A binder for this site on SAR0816, a putative acetyltransferase from Staphylococcus aureus, has to cover a helical surface rich in phenylalanine and isoleucine while accommodating the lysine, arginine and polar side chains around it.

Target sequence: MRKFLSKEYHRTNPLWHVYRLVKFSKVFKNVIIIEFSKFIPSMVLKRHIYKQILNINIGNQSSIAYKVMLDIFYPELITIGSNSVIGYNVTILTHEALVDEFRYGPVTIGSNTLIGANATILPGITIGDNVKVAAGTVVSKDIPDNGFAYGNPMYIKMIRR

Starting design, an 87-residue minibinder: DDDDEEVDEEELLAFLRFFLSPLSELALFMSYEDAKLFIKIMYEIVMKLLSPDADLEEKNKFFYDNFVKYNKNEEHIEIVKEIIKEN

In silico complex, binder last:
Amino acid sequence: MRKFLSKEYHRTNPLWHVYRLVKFSKVFKNVIIIEFSKFIPSMVLKRHIYKQILNINIGNQSSIAYKVMLDIFYPELITIGSNSVIGYNVTILTHEALVDEFRYGPVTIGSNTLIGANATILPGITIGDNVKVAAGTVVSKDIPDNGFAYGNPMYIKMIRR
Amino acid sequence: DDDDEEVDEEELLAFLRFFLSPLSELALFMSYEDAKLFIKIMYEIVMKLLSPDADLEEKNKFFYDNFVKYNKNEEHIEIVKEIIKEN
Repeated sequence: MRKFLSKEYHRTNPLWHVYRLVKFSKVFKNVIIIEFSKFIPSMVLKRHIYKQILNINIGNQSSIAYKVMLDIFYPELITIGSNSVIGYNVTILTHEALVDEFRYGPVTIGSNTLIGANATILPGITIGDNVKVAAGTVVSKDIPDNGFAYGNPMYIKMIRR
Repeated sequence: DDDDEEVDEEELLAFLRFFLSPLSELALFMSYEDAKLFIKIMYEIVMKLLSPDADLEEKNKFFYDNFVKYNKNEEHIEIVKEIIKEN
């Protein structure tokens, strides 16, 4: 199951009072960096900026493609291994602001792993090494090493190699 | 041993100029207190991304020059000078 912490809300959705949850300055910094960095063609420079400014733990030679949306509240809860590829327009979430609940949890993506274009990774997910996530997948469950995940709802097959 | 390639300095500087240009100008539409916080955030980002081994005066000059190119507000320029003096 996904690993996240949760806080209940009963009258007003938590996003309406968002700056009671996170500092405005942190969110603002994260938004401007993520938006400006989307246009960077250099994978080396993009990785550097994400590590230094967003405090994301990203291993060597991991590529983050065009228009990847990183969580703006807790990007520091994202870990990506080495030699992995995060495809175009992937969304990585470490929080969920629901109508009656706020959740946050880490996302770990292993090494030598491909996250296909337009995939969405939910808070609290662990994706192993040598994984392939098909394009458009909503990753709602952990994926073991050598897994192949696809679809919504998500299915997992094992890959031998 | 752990990093495969060094960051290309010319690419980094181009990004920082692209970053500073619209944000320095945007500050002109903010209240003084909002601009002060905003300029501090801009400074911290730029200084974090520029090499830690680079000369501090050169890094501060880079920030100052690119800020005042797009923002001529005397109060905002004083904020920049105070931030540089504190660091």

The binder lays its first two helices across the hydrophobic surface, and its acidic N-terminal loop runs past target V44, R47 and H48. All structures and binding effects here are computed rather than measured. Each step modifies the parent sequence, meaning the best design up to that point.

## Step 1: position 38

Predicted affinity for the target after F38→E is greatly reduced. In the parent sequence, F38 of helix 2 rests against target F28; with glutamate, the binder cannot be placed with confidence. The likely cause is the cost of burying a charge against an aromatic ring. F38 stays.

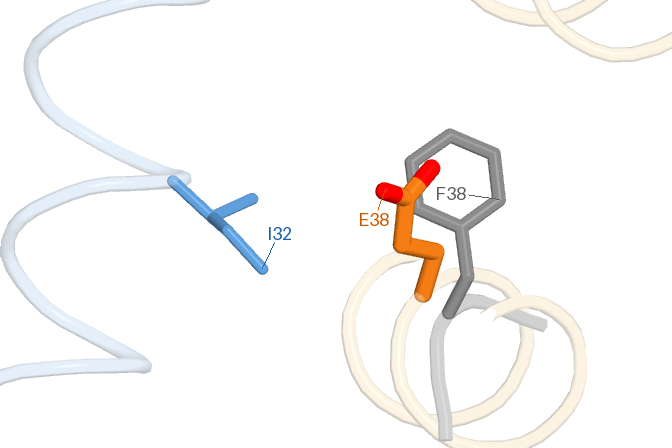
F38→E near target I32, with the old binder laid onto the new pose, the old side chain gray, the new one orange and the target residue blue. These views use one predicted model apiece and draw its polar contacts as dashes; the discussion ignores those that don't recur across predictions.

## Step 2: positions 2 and 41

When it comes to D2→E/I41→T, modelled binding gets worse. I41 in helix 2 sits against target S25 and K29, whereas threonine only grazes F28 and K29. In the loop, E2 gains a backbone hydrogen bond to target N60. Lost nonpolar packing may outweigh that gain, though neither substitution is tested alone. Both are dropped.

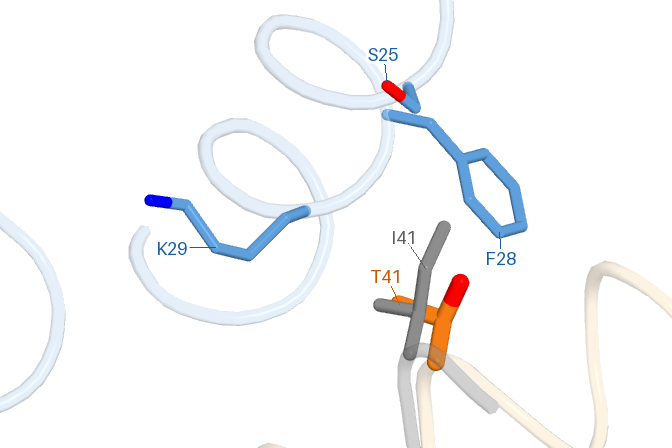
I41→T with target S25, F28 and K29.

## Step 3: positions 15 and 16

With F15→L/L16→A, predicted binding suffers badly. F15 in helix 1 contacts target F36, I40 and I49, while L16 has no consistent target partner. The variant yields no reliable complex and is discarded. Shrinking both residues could weaken the interface, the binder's own fold, or both.

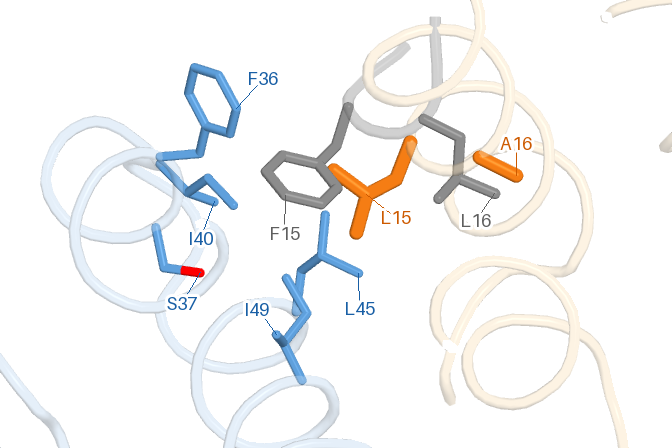
F15→L/L16→A with target F36, S37, I40, L45 and I49.

## Step 4: positions 19 and 38

Per the model, F19→M/F38→L probably boosts affinity by a large margin. M19 in helix 1 keeps target I32 and F36 but gives up I33, and L38 meets target F28 as the phenylalanine did. Added contacts therefore do not explain the gain. Slimmer nonpolar side chains may let the helices settle more comfortably, but the credit belongs to the pair, and both enter the parent sequence.

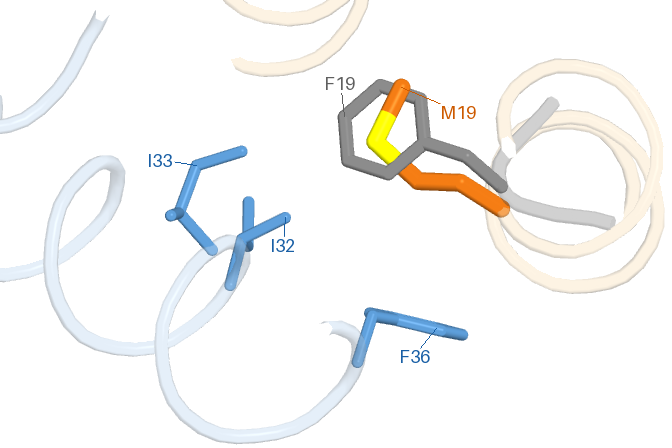
F19→M with target I32, I33 and F36.

## Step 5: position 37

The predicted binding outlook for L37→F is likely neutral. This helix 2 residue already touches target F24 and S25, and the ring also reaches F28. Meanwhile binder I41 loses F28, so the packing may simply be redistributed. L37 stays.

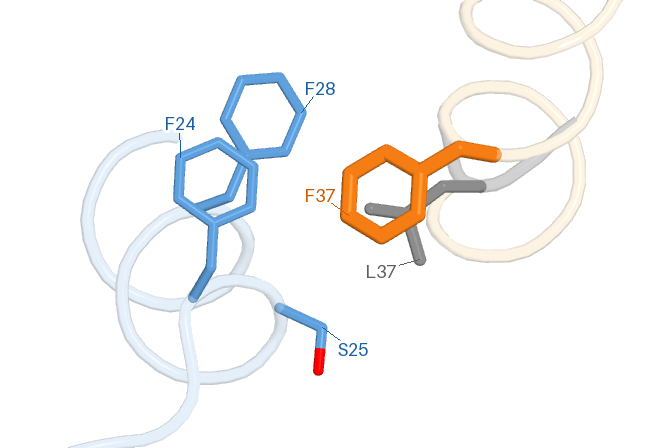
L37→F with target F24, S25 and F28.

## Step 6: position 49

Computed affinity after L49→M is reduced. L49 in helix 2 lies against target I49, Q52 and I53. Methionine keeps the isoleucines but misses Q52, and binder I45 loses target I53. Branched leucine plausibly fits this patch better than a flexible chain does. New backbone hydrogen bonds from the binder's N-terminus do not compensate, and L49 is retained.

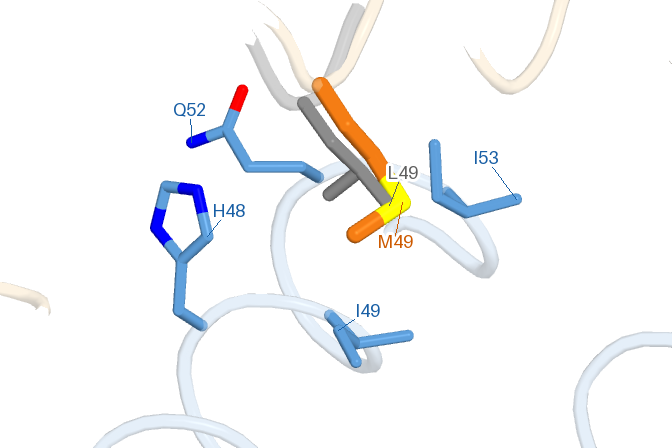
L49→M with target H48, I49, Q52 and I53.

## Step 7: positions 15 and 48

When it comes to F15→Y/K48→S, predicted binding stays about where it was. Y15 preserves the packing against target F36, I40 and I49 and adds a hydrogen bond to S37. In helix 2, K48 leans on target I53, whereas serine only brushes Q52 and I53. The effects could be small or could cancel. Neither substitution is kept.

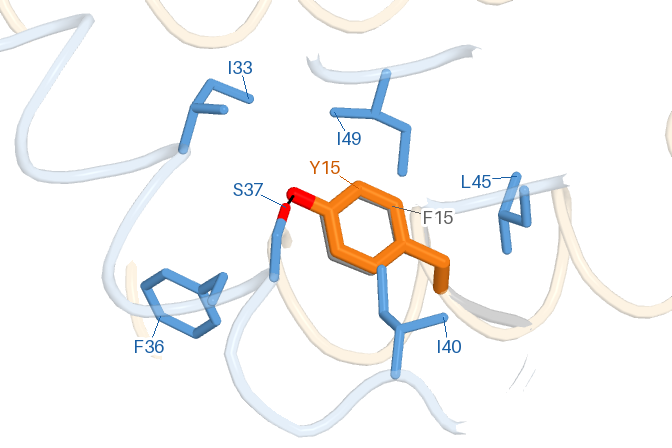
F15→Y with target F36, S37, I40 and I49.

## Step 8: position 15

On the matter of F15→Y alone, modelled binding is essentially unaffected. The ring again keeps its partners, and the hydroxyl bonds to target S37, perhaps only repaying the cost of leaving water. Comparison with step 7 suggests that K48→S also matters little. The parent sequence keeps F15.

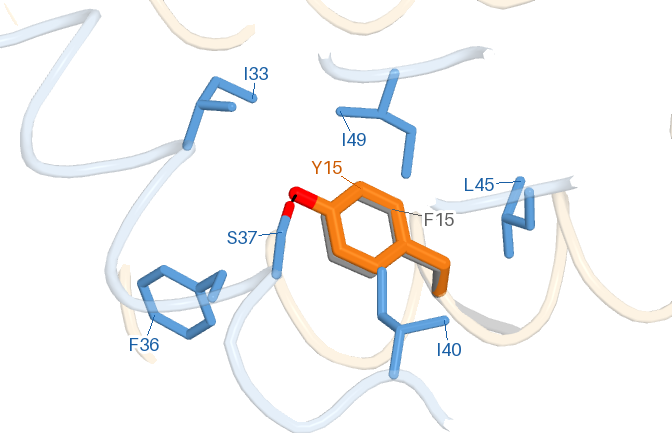
F15→Y among target I33, F36, S37, I40, L45 and I49.

## Step 9: positions 7 and 19

Per the model, V7→N/M19→W probably lowers affinity sharply. In the parent sequence, loop residue V7 touches target H48, and M19 touches target I32 and F36. The variant has no dependable binding geometry and is dropped. Tryptophan may be too bulky, or asparagine too polar; this step cannot separate the two.

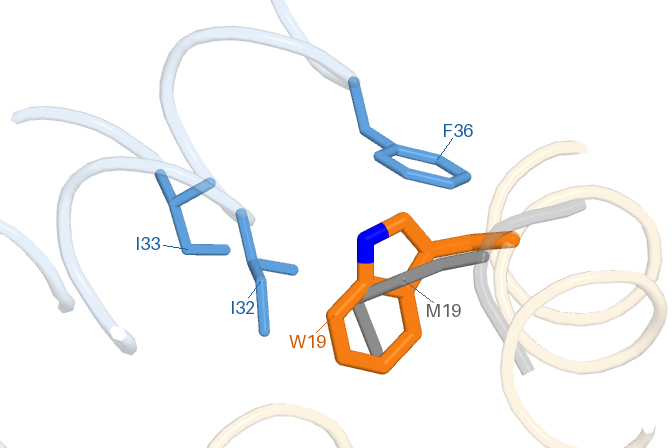
M19→W with target I32, I33 and F36.

## Step 10: positions 7 and 48

The computed binding outlook for V7→T/K48→Y is strongly negative. Residue 7 shifts from target H48 to L45. Y48 spreads over target Q52 and I53, while binder L49 loses Q52 and binder I45 loses I53. Tyrosine may displace its neighbours, or threonine may reposition the loop. Neither is carried forward.

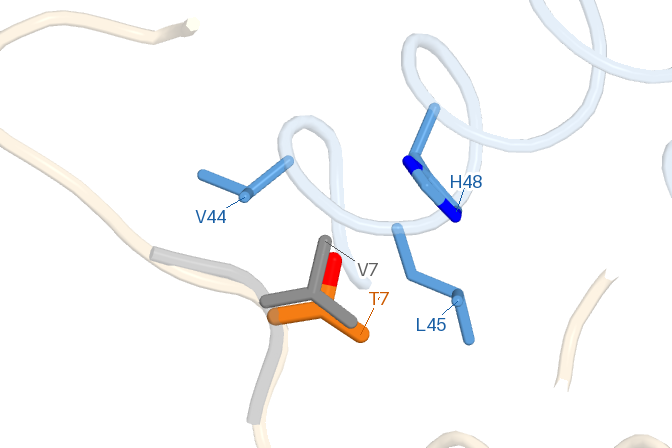
V7→T with target V44, L45 and H48.

## Step 11: position 15

Expected affinity after F15→S is reduced. Serine retains target I40 but loses F36 and I49, and binder M19 loses target I32. A ring appears to be needed to span this patch, so F15 stays. The loss is milder than in step 3, hinting that L16→A contributes there.

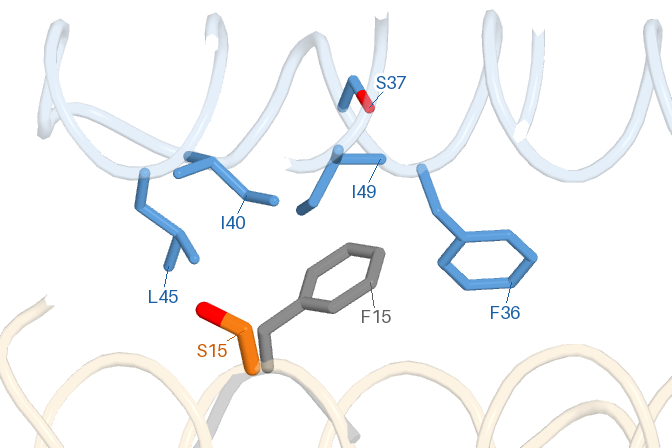
F15→S with target F36, S37, I40, L45 and I49.

## Step 12: position 57

When it comes to E57→K, predicted binding gets slightly better. The position lies in helix 3, where neither side chain engages the target consistently, so the contacts offer no explanation. K57 joins the parent sequence.

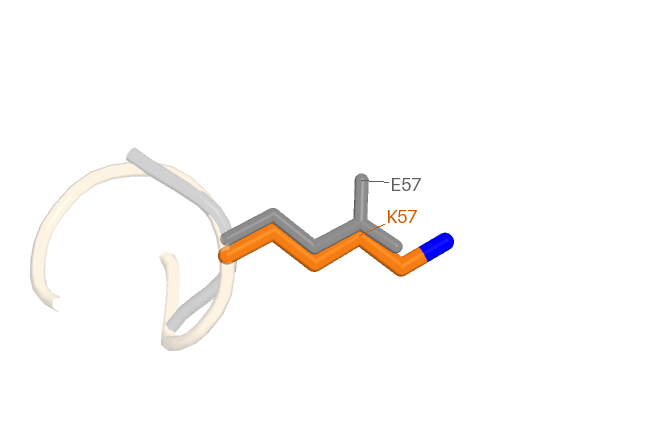
E57→K, with no target residue close enough to be drawn.

## Step 13: position 37

With L37→F, now alongside K57, modelled binding is again about the same. As in step 5, the ring adds target F28 while binder I41 loses it; here binder M19 and L23 also lose target I32. The extra bulk seems to trade some contacts for others, and L37 remains.

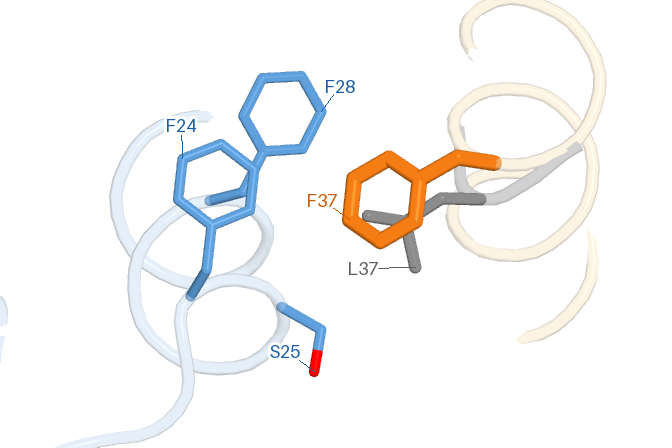
L37→F beside target F24, S25 and F28.

## Step 14: positions 19 and 38

Per the model, M19→F/L38→F probably lowers affinity a great deal. The restored rings touch the same target residues as the side chains they replace: I32 and F36 for position 19, and F28 for position 38. Nearby, however, binder L23 loses target I32 and binder L37 loses target F24, which suggests that the rings hold their neighbours off the surface. The result mirrors step 4, and M19 and L38 stay.

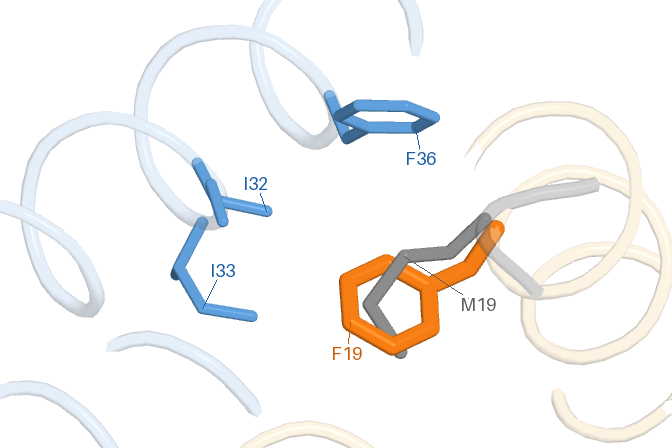
M19→F with target I32, I33 and F36.

## Step 15: positions 19 and 25

The predicted binding outlook for M19→F/E25→K is likely negative. F19 keeps target I32 and F36, but binder L23 again loses I32. Position 25, also in helix 1, has no lasting target contact in either form. The smaller penalty than in step 14 is consistent with both M19 and L38 contributing, although E25→K clouds the comparison. The parent sequence is unchanged.

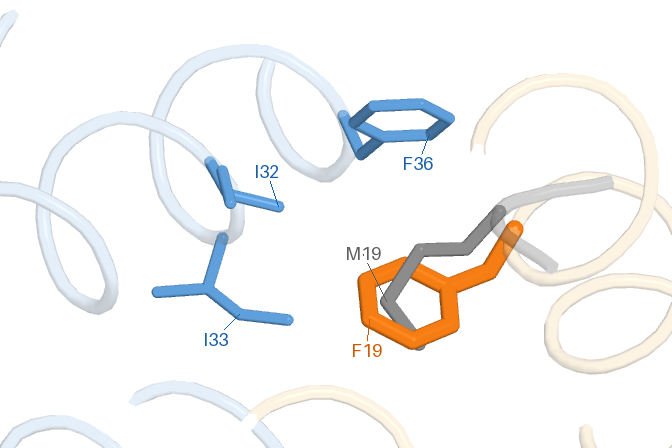
M19→F beside target I32, I33 and F36.

## Step 16: positions 7 and 49

Computed affinity after V7→F/L49→Y is greatly reduced. Aromatic rings replace the valine on target H48 and the leucine on target I49, Q52 and I53, and the binder's placement becomes uncertain. Crowding at either position is plausible. Both substitutions are dropped.

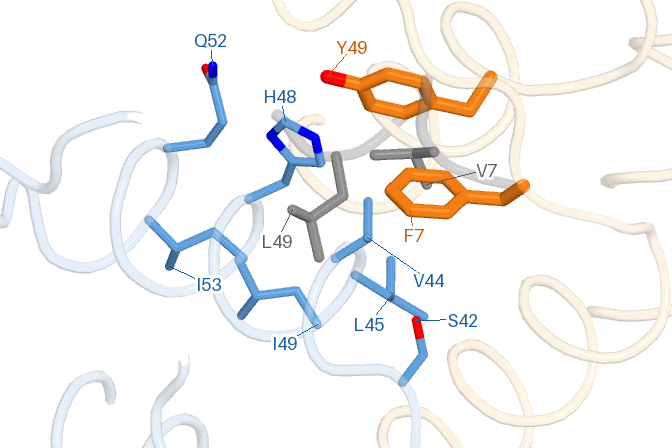
V7→F/L49→Y with target V44, L45, H48, I49, Q52 and I53.

## Step 17: positions 7 and 15

When it comes to V7→Y/F15→Y, predicted binding gets slightly worse. Y7 extends from target H48 to V44 and L45, while binder E5 leaves V44 for R47 and H48. Y15 again bonds to target S37. Since F15→Y alone is neutral in step 8, the small cost probably comes from Y7, despite its wider reach. Neither is kept.

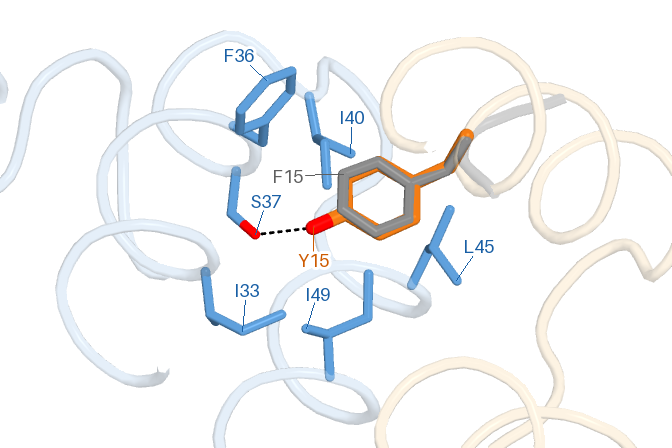
F15→Y with target F36, S37, I40 and I49.

## Step 18: positions 6 and 53

On the matter of E6→K/D53→F, modelled binding improves slightly. Both positions are in loops: residue 6 only skims target V44 before and after, and residue 53 has no stable target contact. The contacts leave the gain unexplained, and neither substitution can be credited alone. Both are carried forward.

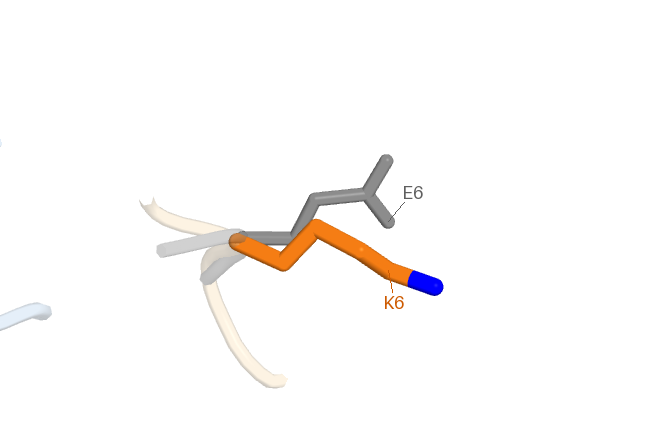
E6→K, with no target residue near enough to be drawn.

## What this target wants

The best design overall carries E6→K/F19→M/F38→L/D53→F/E57→K. It has a confidently modelled interface and is predicted to bind far better than the starting design.

Final sequence: DDDDEKVDEEELLAFLRFMLSPLSELALFMSYEDAKLLIKIMYEIVMKLLSPFADLKEKNKFFYDNFVKYNKNEEHIEIVKEIIKEN

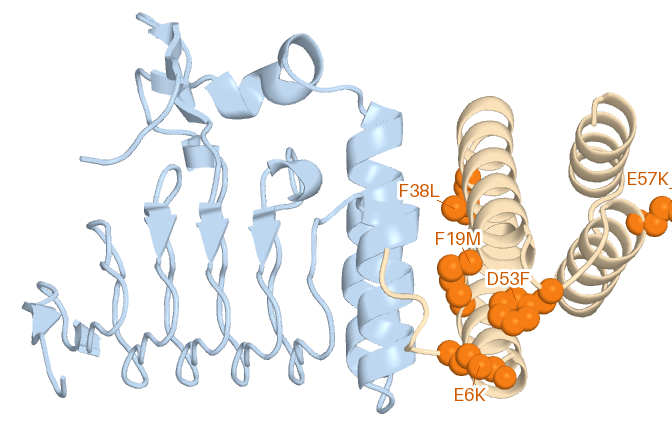
The final complex, with the target pale blue, the binder pale orange and side chains that differ from the start as orange spheres.

The predictions favor a nonpolar face on two helices, with side chains sized to fit. In helix 1, position 15 does best with an aromatic ring spanning target F36, I40 and I49, and phenylalanine and tyrosine serve about equally. Binder F18, M19, P22 and L23 complete the cover over target F36. Methionine at 19 together with leucine at 38, facing target I32 and F28 respectively, is strongly preferred to a pair of phenylalanines. Helix 2 accepts leucine or phenylalanine at 37, probably prefers isoleucine to threonine at 41, and does better with leucine than methionine at 49, which joins binder I45 against target I53.

At the rim, the final model has binder V7 on target H48, binder E11 hydrogen-bonded to target S42, and binder D2 in salt bridges with target R47 and K51. The loop's polar contacts shift between variants, and gaining them is a poor guide to predicted binding. Valine is the safest choice at 7, though its replacements are only tested in pairs. Both slight gains remove acidic residues that make little or no target contact, for reasons that remain unclear.

The predictions argue against a negative charge at 38 and a small polar residue at 15. Less certainly, because the evidence comes from paired substitutions, they also disfavor alanine at 16 and aromatic bulk at 19, 48 and 49.